User: A glutamate sits among the hydrophobic side chains of a helix in this YolD-like family protein from Bacillus. How does my nanobody meet it?

Target: MMLPEHVSLLRELESNRNRMKRPVLDMSQIEDMERVICEAMEFNMPVQFAVFKPLPFLNGVEMGEVIYIEGKIHYINQTRKVFHVVDSKGDTNLIKFEDVVGVKAK

Starting nanobody: EVQLVESGGGVVQPGGSLRLSCAASGFTLGNYPTYWYRQAAGIERELIASILGESITDYVDSVKGRFTISRDNSENTMYLQMNSLRAEDTGLYYCAAGHLFSEPYGNSLYWGQGTLVTVSS

Reply: That is target E34, which hydrogen-bonds to H99 and the backbone of L100 in the binder's CDR3 loop, numbering each chain sequentially. Binder F101 lies against the neighbouring hydrophobic patch, while CDR2 reaches target C38, M41, E42 and Q78. All structures and outcomes here are computed predictions, untested by experiment.

User: What does P to V at position 104 do?

Reply: It is predicted to be strongly advantageous, and this mutant becomes the running best. Proline in CDR3 touches target E98, whereas valine also reaches F97. The added hydrophobic contact or a freer backbone may outweigh some packing lost by binder H99 and F101.

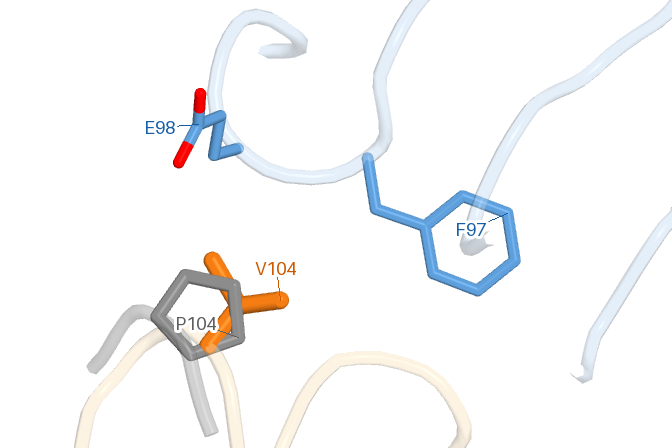
P to V at position 104 beside target F97 and E98, with the old side chain gray, the new one orange and target residues blue. Each close-up shows one of several predicted models, with close polar atoms joined by dashes; the text counts only contacts that most of the models share.

User: Building on that, what about L to F at position 100?

Reply: The replacement is predicted to be damaging, so leucine stays. The ring keeps target E34, F83 and F97 and trades Q78 for I37, but binder F101 loses target V100. The extra bulk may displace its neighbour.

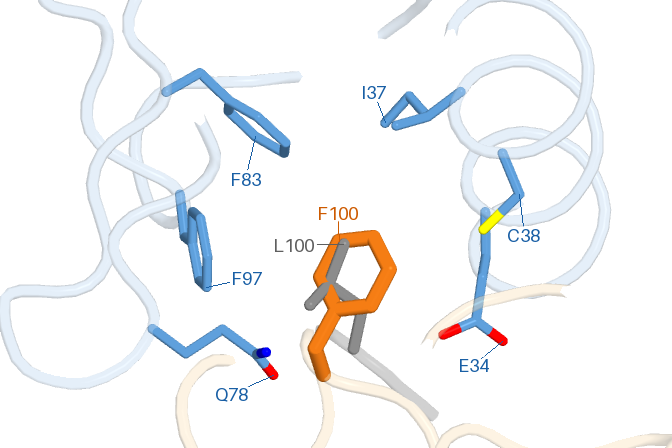
L to F at position 100, with target E34, I37, Q78, F83 and F97.

User: And L to Y at position 100?

Reply: This is predicted to be severely damaging. Tyrosine meets the same target residues as leucine and keeps the backbone hydrogen bond, so the contacts don't explain it. Its size and hydroxyl may fit poorly.

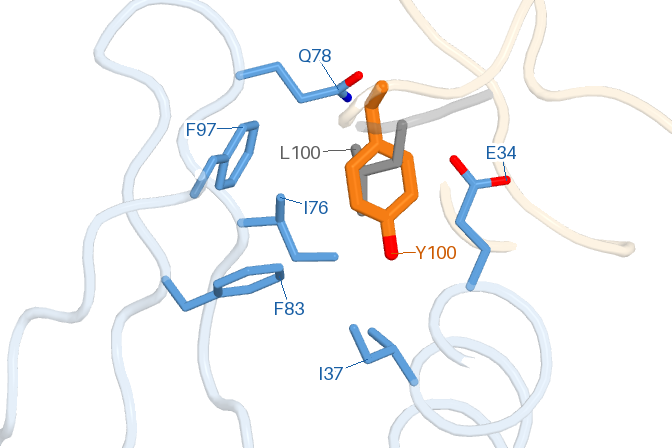
L to Y at position 100, with target E34, Q78, F83 and F97.

User: How does N to L at position 107 fare?

Reply: It is predicted to be advantageous and joins the running best. Asparagine only grazes target M27, while leucine rests against it, plausibly a better partner for that nonpolar side chain. Elsewhere in CDR3, L100 gains target I37.

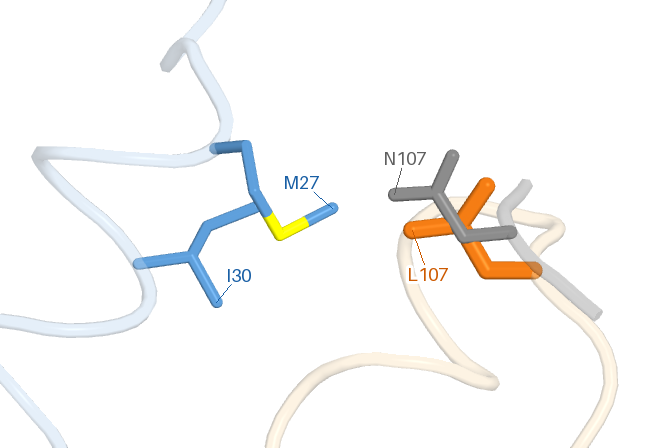
N to L at position 107, near target M27 and I30.

User: What about H to F at position 99?

Reply: That mutant is predicted to be highly damaging. Histidine hydrogen-bonds to target E31 and E34. Phenylalanine adds contact with target M27 and I30 but can make neither bond, suggesting that these glutamates need a polar partner.

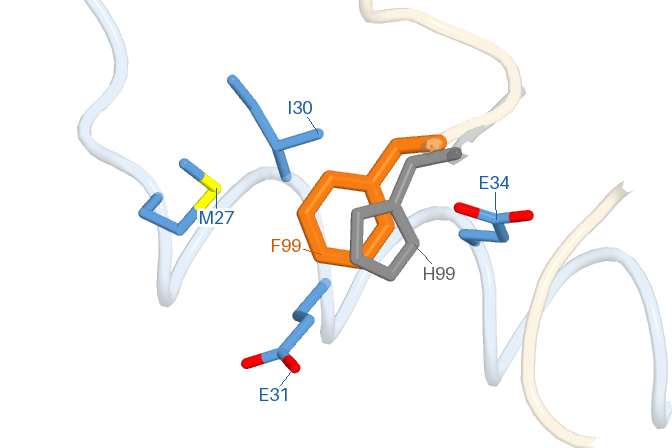
H to F at position 99, with target M27, I30, E31 and E34.

User: Suppose D to I at position 58 comes with E to P at position 103.

Reply: The pair is predicted to be tolerated, about level with the running best, which stays unchanged. In CDR2, position 58 exchanges a hydrogen bond to target Y75 for packing against I76. In CDR3, proline gives up the salt bridge to target K81. Both effects could be small, or they could cancel.

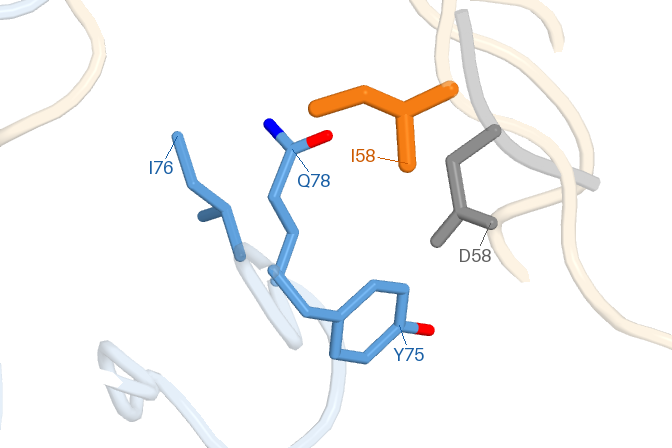
D to I at position 58, near target Y75, I76 and Q78.

User: What happens with L to Y at position 52?

Reply: It is predicted to be very damaging. Tyrosine keeps this CDR2 position's contact with target C38, adds I76 and hydrogen-bonds to the E34 backbone. However, binder P33 loses target E34, binder H99 loses its bond to E31, and binder L100 loses I37. Accommodating the ring seems to disturb its surroundings.

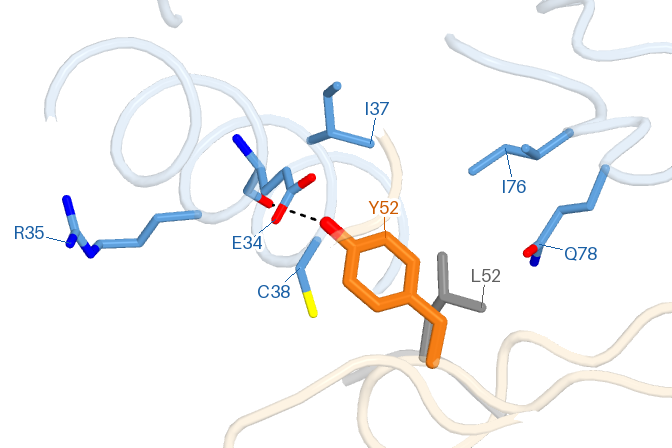
L to Y at position 52, with target E34, I37, C38 and I76.

User: And F to Y at position 101?

Reply: The added hydroxyl is predicted to be severely damaging. Phenylalanine nestles among target I30, M33, I37, F83, F97 and V100, and tyrosine keeps all but the last. Burying a polar group in so oily a pocket is probably costly.

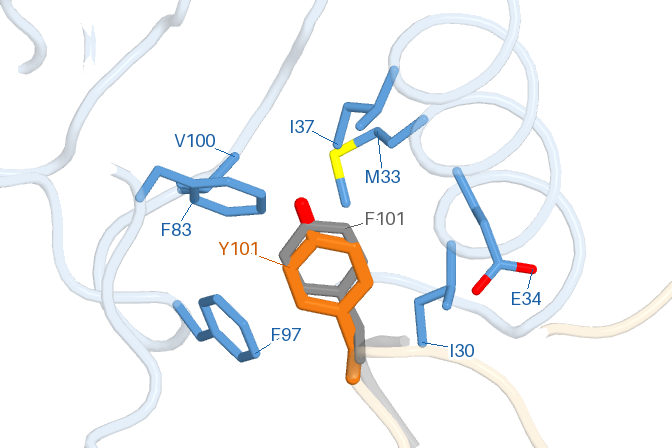
F to Y at position 101, among target I30, M33, I37, F83, F97 and V100.

User: How about L to S at position 100?

Reply: Serine is predicted to be highly damaging. It forms new hydrogen bonds to target E34 and Q78, but of leucine's packing partners only F97 remains, and binder S50 loses its bond to Q78. Together with the aromatic mutants, this suggests a need for a medium-sized hydrophobic side chain.

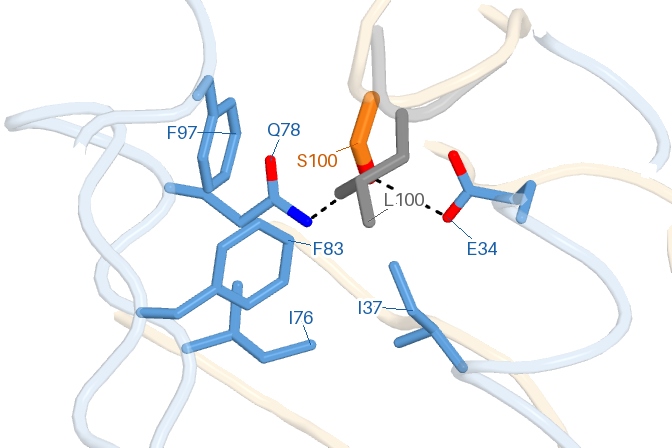
L to S at position 100, with target E34, I37, I76, Q78, F83 and F97.

User: What if L to M at position 100 accompanies F to N at position 101?

Reply: Together they are predicted to be very damaging. Methionine loses target I37, I76 and Q78, asparagine only skims the pocket that phenylalanine fills, and the nanobody shifts on the target. Emptying that pocket is a plausible cause, though neither replacement is isolated.

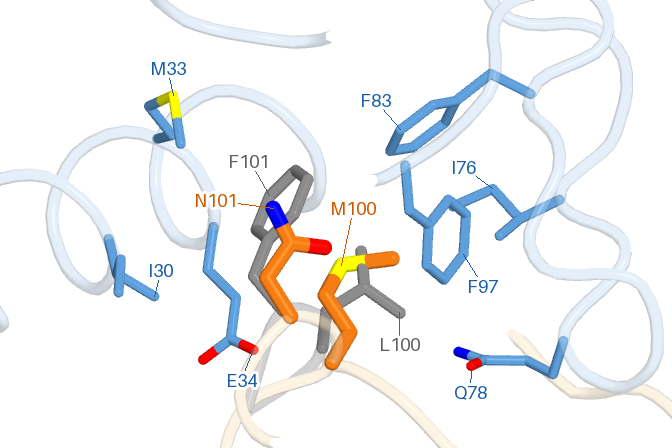
L to M at position 100 and F to N at position 101, with target I30, M33, E34, F83 and F97.

User: Take G to F at position 98 with Y to N at position 105.

Reply: This CDR3 combination is predicted to be severely damaging. In the running best, glycine lightly brushes target E34 and tyrosine lies against L25 and I30. The mutant cannot be placed reliably on the target, so its contacts offer no explanation.

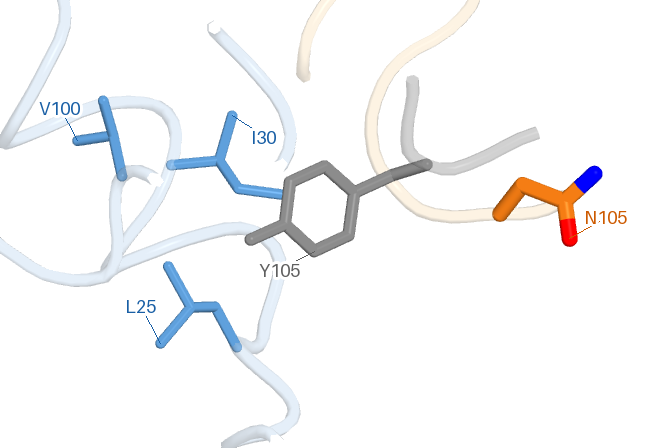
Y to N at position 105, with the mutant laid onto the earlier design's pose near target L25, I30 and V100.

User: And Y to N at position 35 with Y to N at position 105?

Reply: These are predicted to be tolerated, with no real change, and are not carried forward. Position 35 in CDR1 hardly meets target Q78 either way, while binder N105 keeps target I30 and loses L25. This hints that the bulky replacement of G98 is the trouble in the previous mutant.

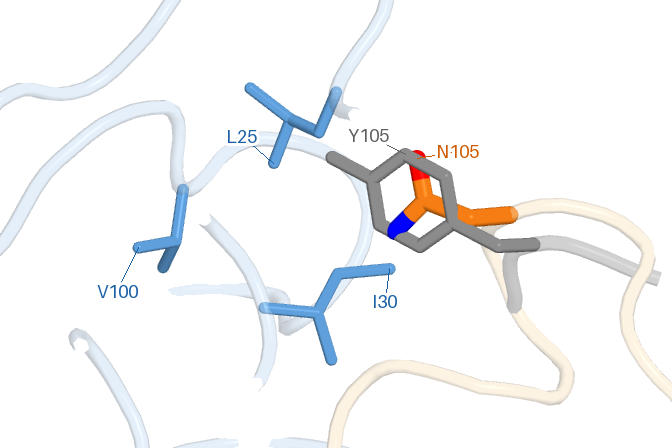
Y to N at position 105, near target L25, I30 and V100.

User: What does S to V at position 50 do?

Reply: It is predicted to be damaging. This CDR2 serine hydrogen-bonds to target Q78, whereas valine merely presses against it, and binder L100 loses target I37, I76 and Q78. A small hydroxyl appears to suit the glutamine better.

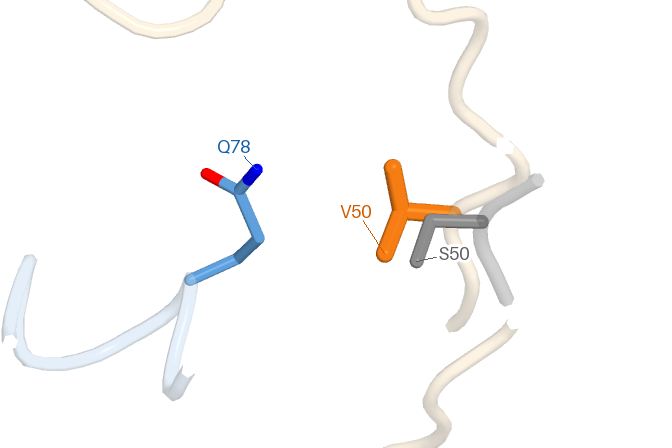
S to V at position 50, beside target Q78.

User: And S to G at position 55?

Reply: Glycine is predicted to be damaging here. Serine's faint contact with target E42 disappears, as do the backbone hydrogen bond from binder E54 and the packing from binder I56 to that glutamate. Glycine may loosen the CDR2 turn.

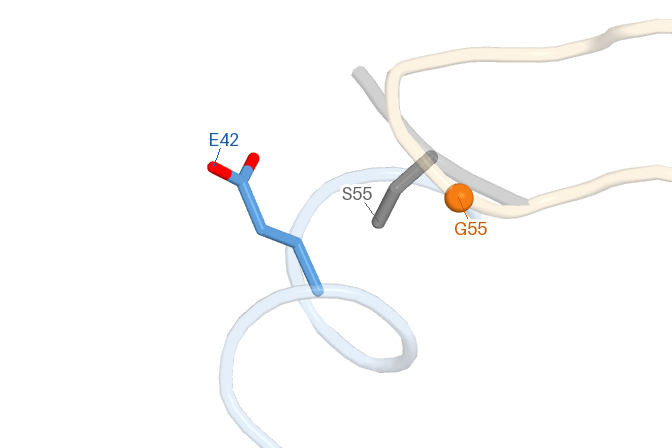
S to G at position 55, near target E42.

User: What about S to G at position 55 plus L to K at position 100?

Reply: The double replacement is predicted to be highly damaging. No dependable arrangement of the complex emerges, so the new contacts are unknown. Glycine alone costs less, which suggests that a charge is unwelcome where leucine meets target I37, F83 and F97.

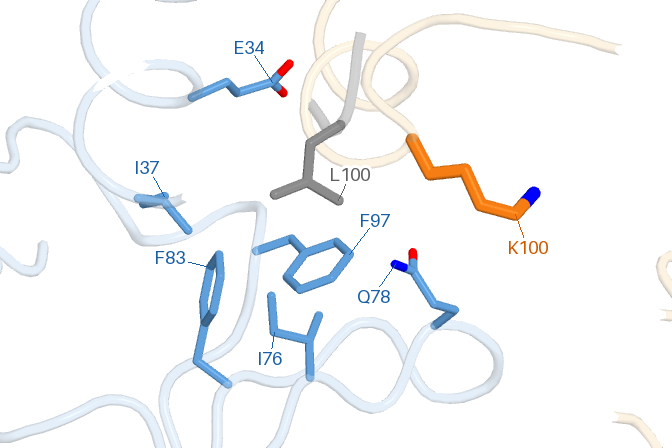
L to K at position 100, with target E34, I37, F83 and F97.

User: How do I to L at position 56 and D to Y at position 58 fare?

Reply: They are predicted to be advantageous, and both enter the running best. Leucine keeps isoleucine's contacts with target C38, M41 and E42. Tyrosine gives up aspartate's bond to target Y75, lies along N77 and Q78, and hydrogen-bonds to both the backbone and side chain of T79. That reach may offset packing lost by binder L52 and L100, but neither replacement can be credited alone.

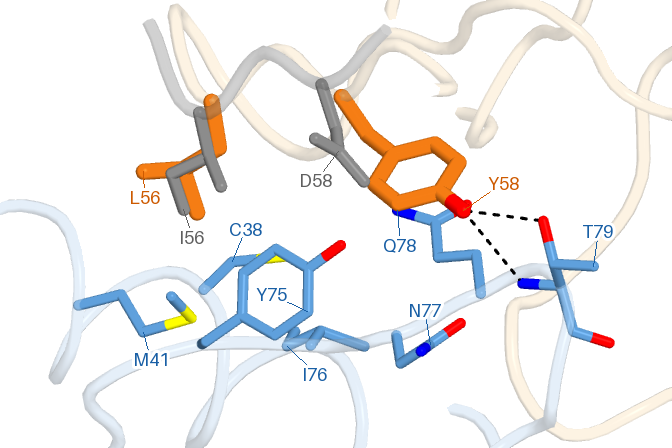
I to L at position 56 and D to Y at position 58, with target C38, M41, Y75, N77, Q78 and T79.

User: Which design is best overall?

Reply: The one carrying L56, Y58, V104 and L107. It is predicted to be far better than the start, with a confidently modelled interface.

Its sequence: EVQLVESGGGVVQPGGSLRLSCAASGFTLGNYPTYWYRQAAGIERELIASILGESLTYYVDSVKGRFTISRDNSENTMYLQMNSLRAEDTGLYYCAAGHLFSEVYGLSLYWGQGTLVTVSS

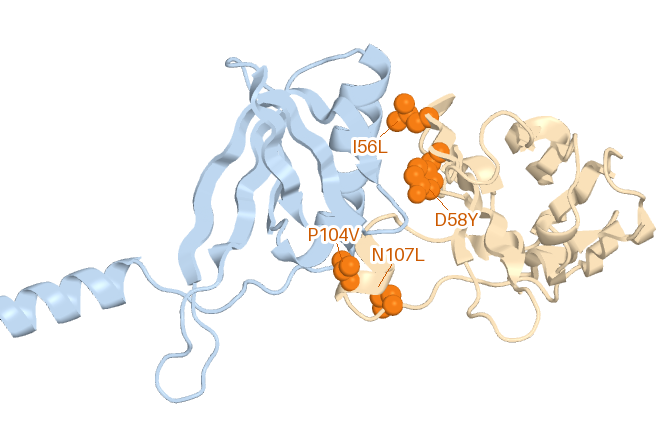
The whole final complex, with the target pale blue, the binder pale orange and side chains that differ from the start as orange spheres.

User: So what does this target want from a binder?

Reply: The predictions favor a closely fitted hydrophobic centre in CDR3: phenylalanine at 101 in the target pocket around M33, I37, F83 and F97, with leucine at 100 beside it. At the edges they favor valine at 104 against target F97 and leucine at 107 against target M27.

Around that centre they favor hydrogen-bonding partners, namely histidine at 99 for target E31 and E34, and serine at 50 for target Q78. CDR2 does best with leucine at 56 against the target's helix, paired with tyrosine at 58 reaching target T79.

They argue against aromatic, small polar or charged side chains at binder position 100, added polarity at 101, tyrosine at 52, glycine at 55 and probably bulk at 98. Extra contacts appear to be a poor trade when they bury a polar group or displace well-seated neighbours.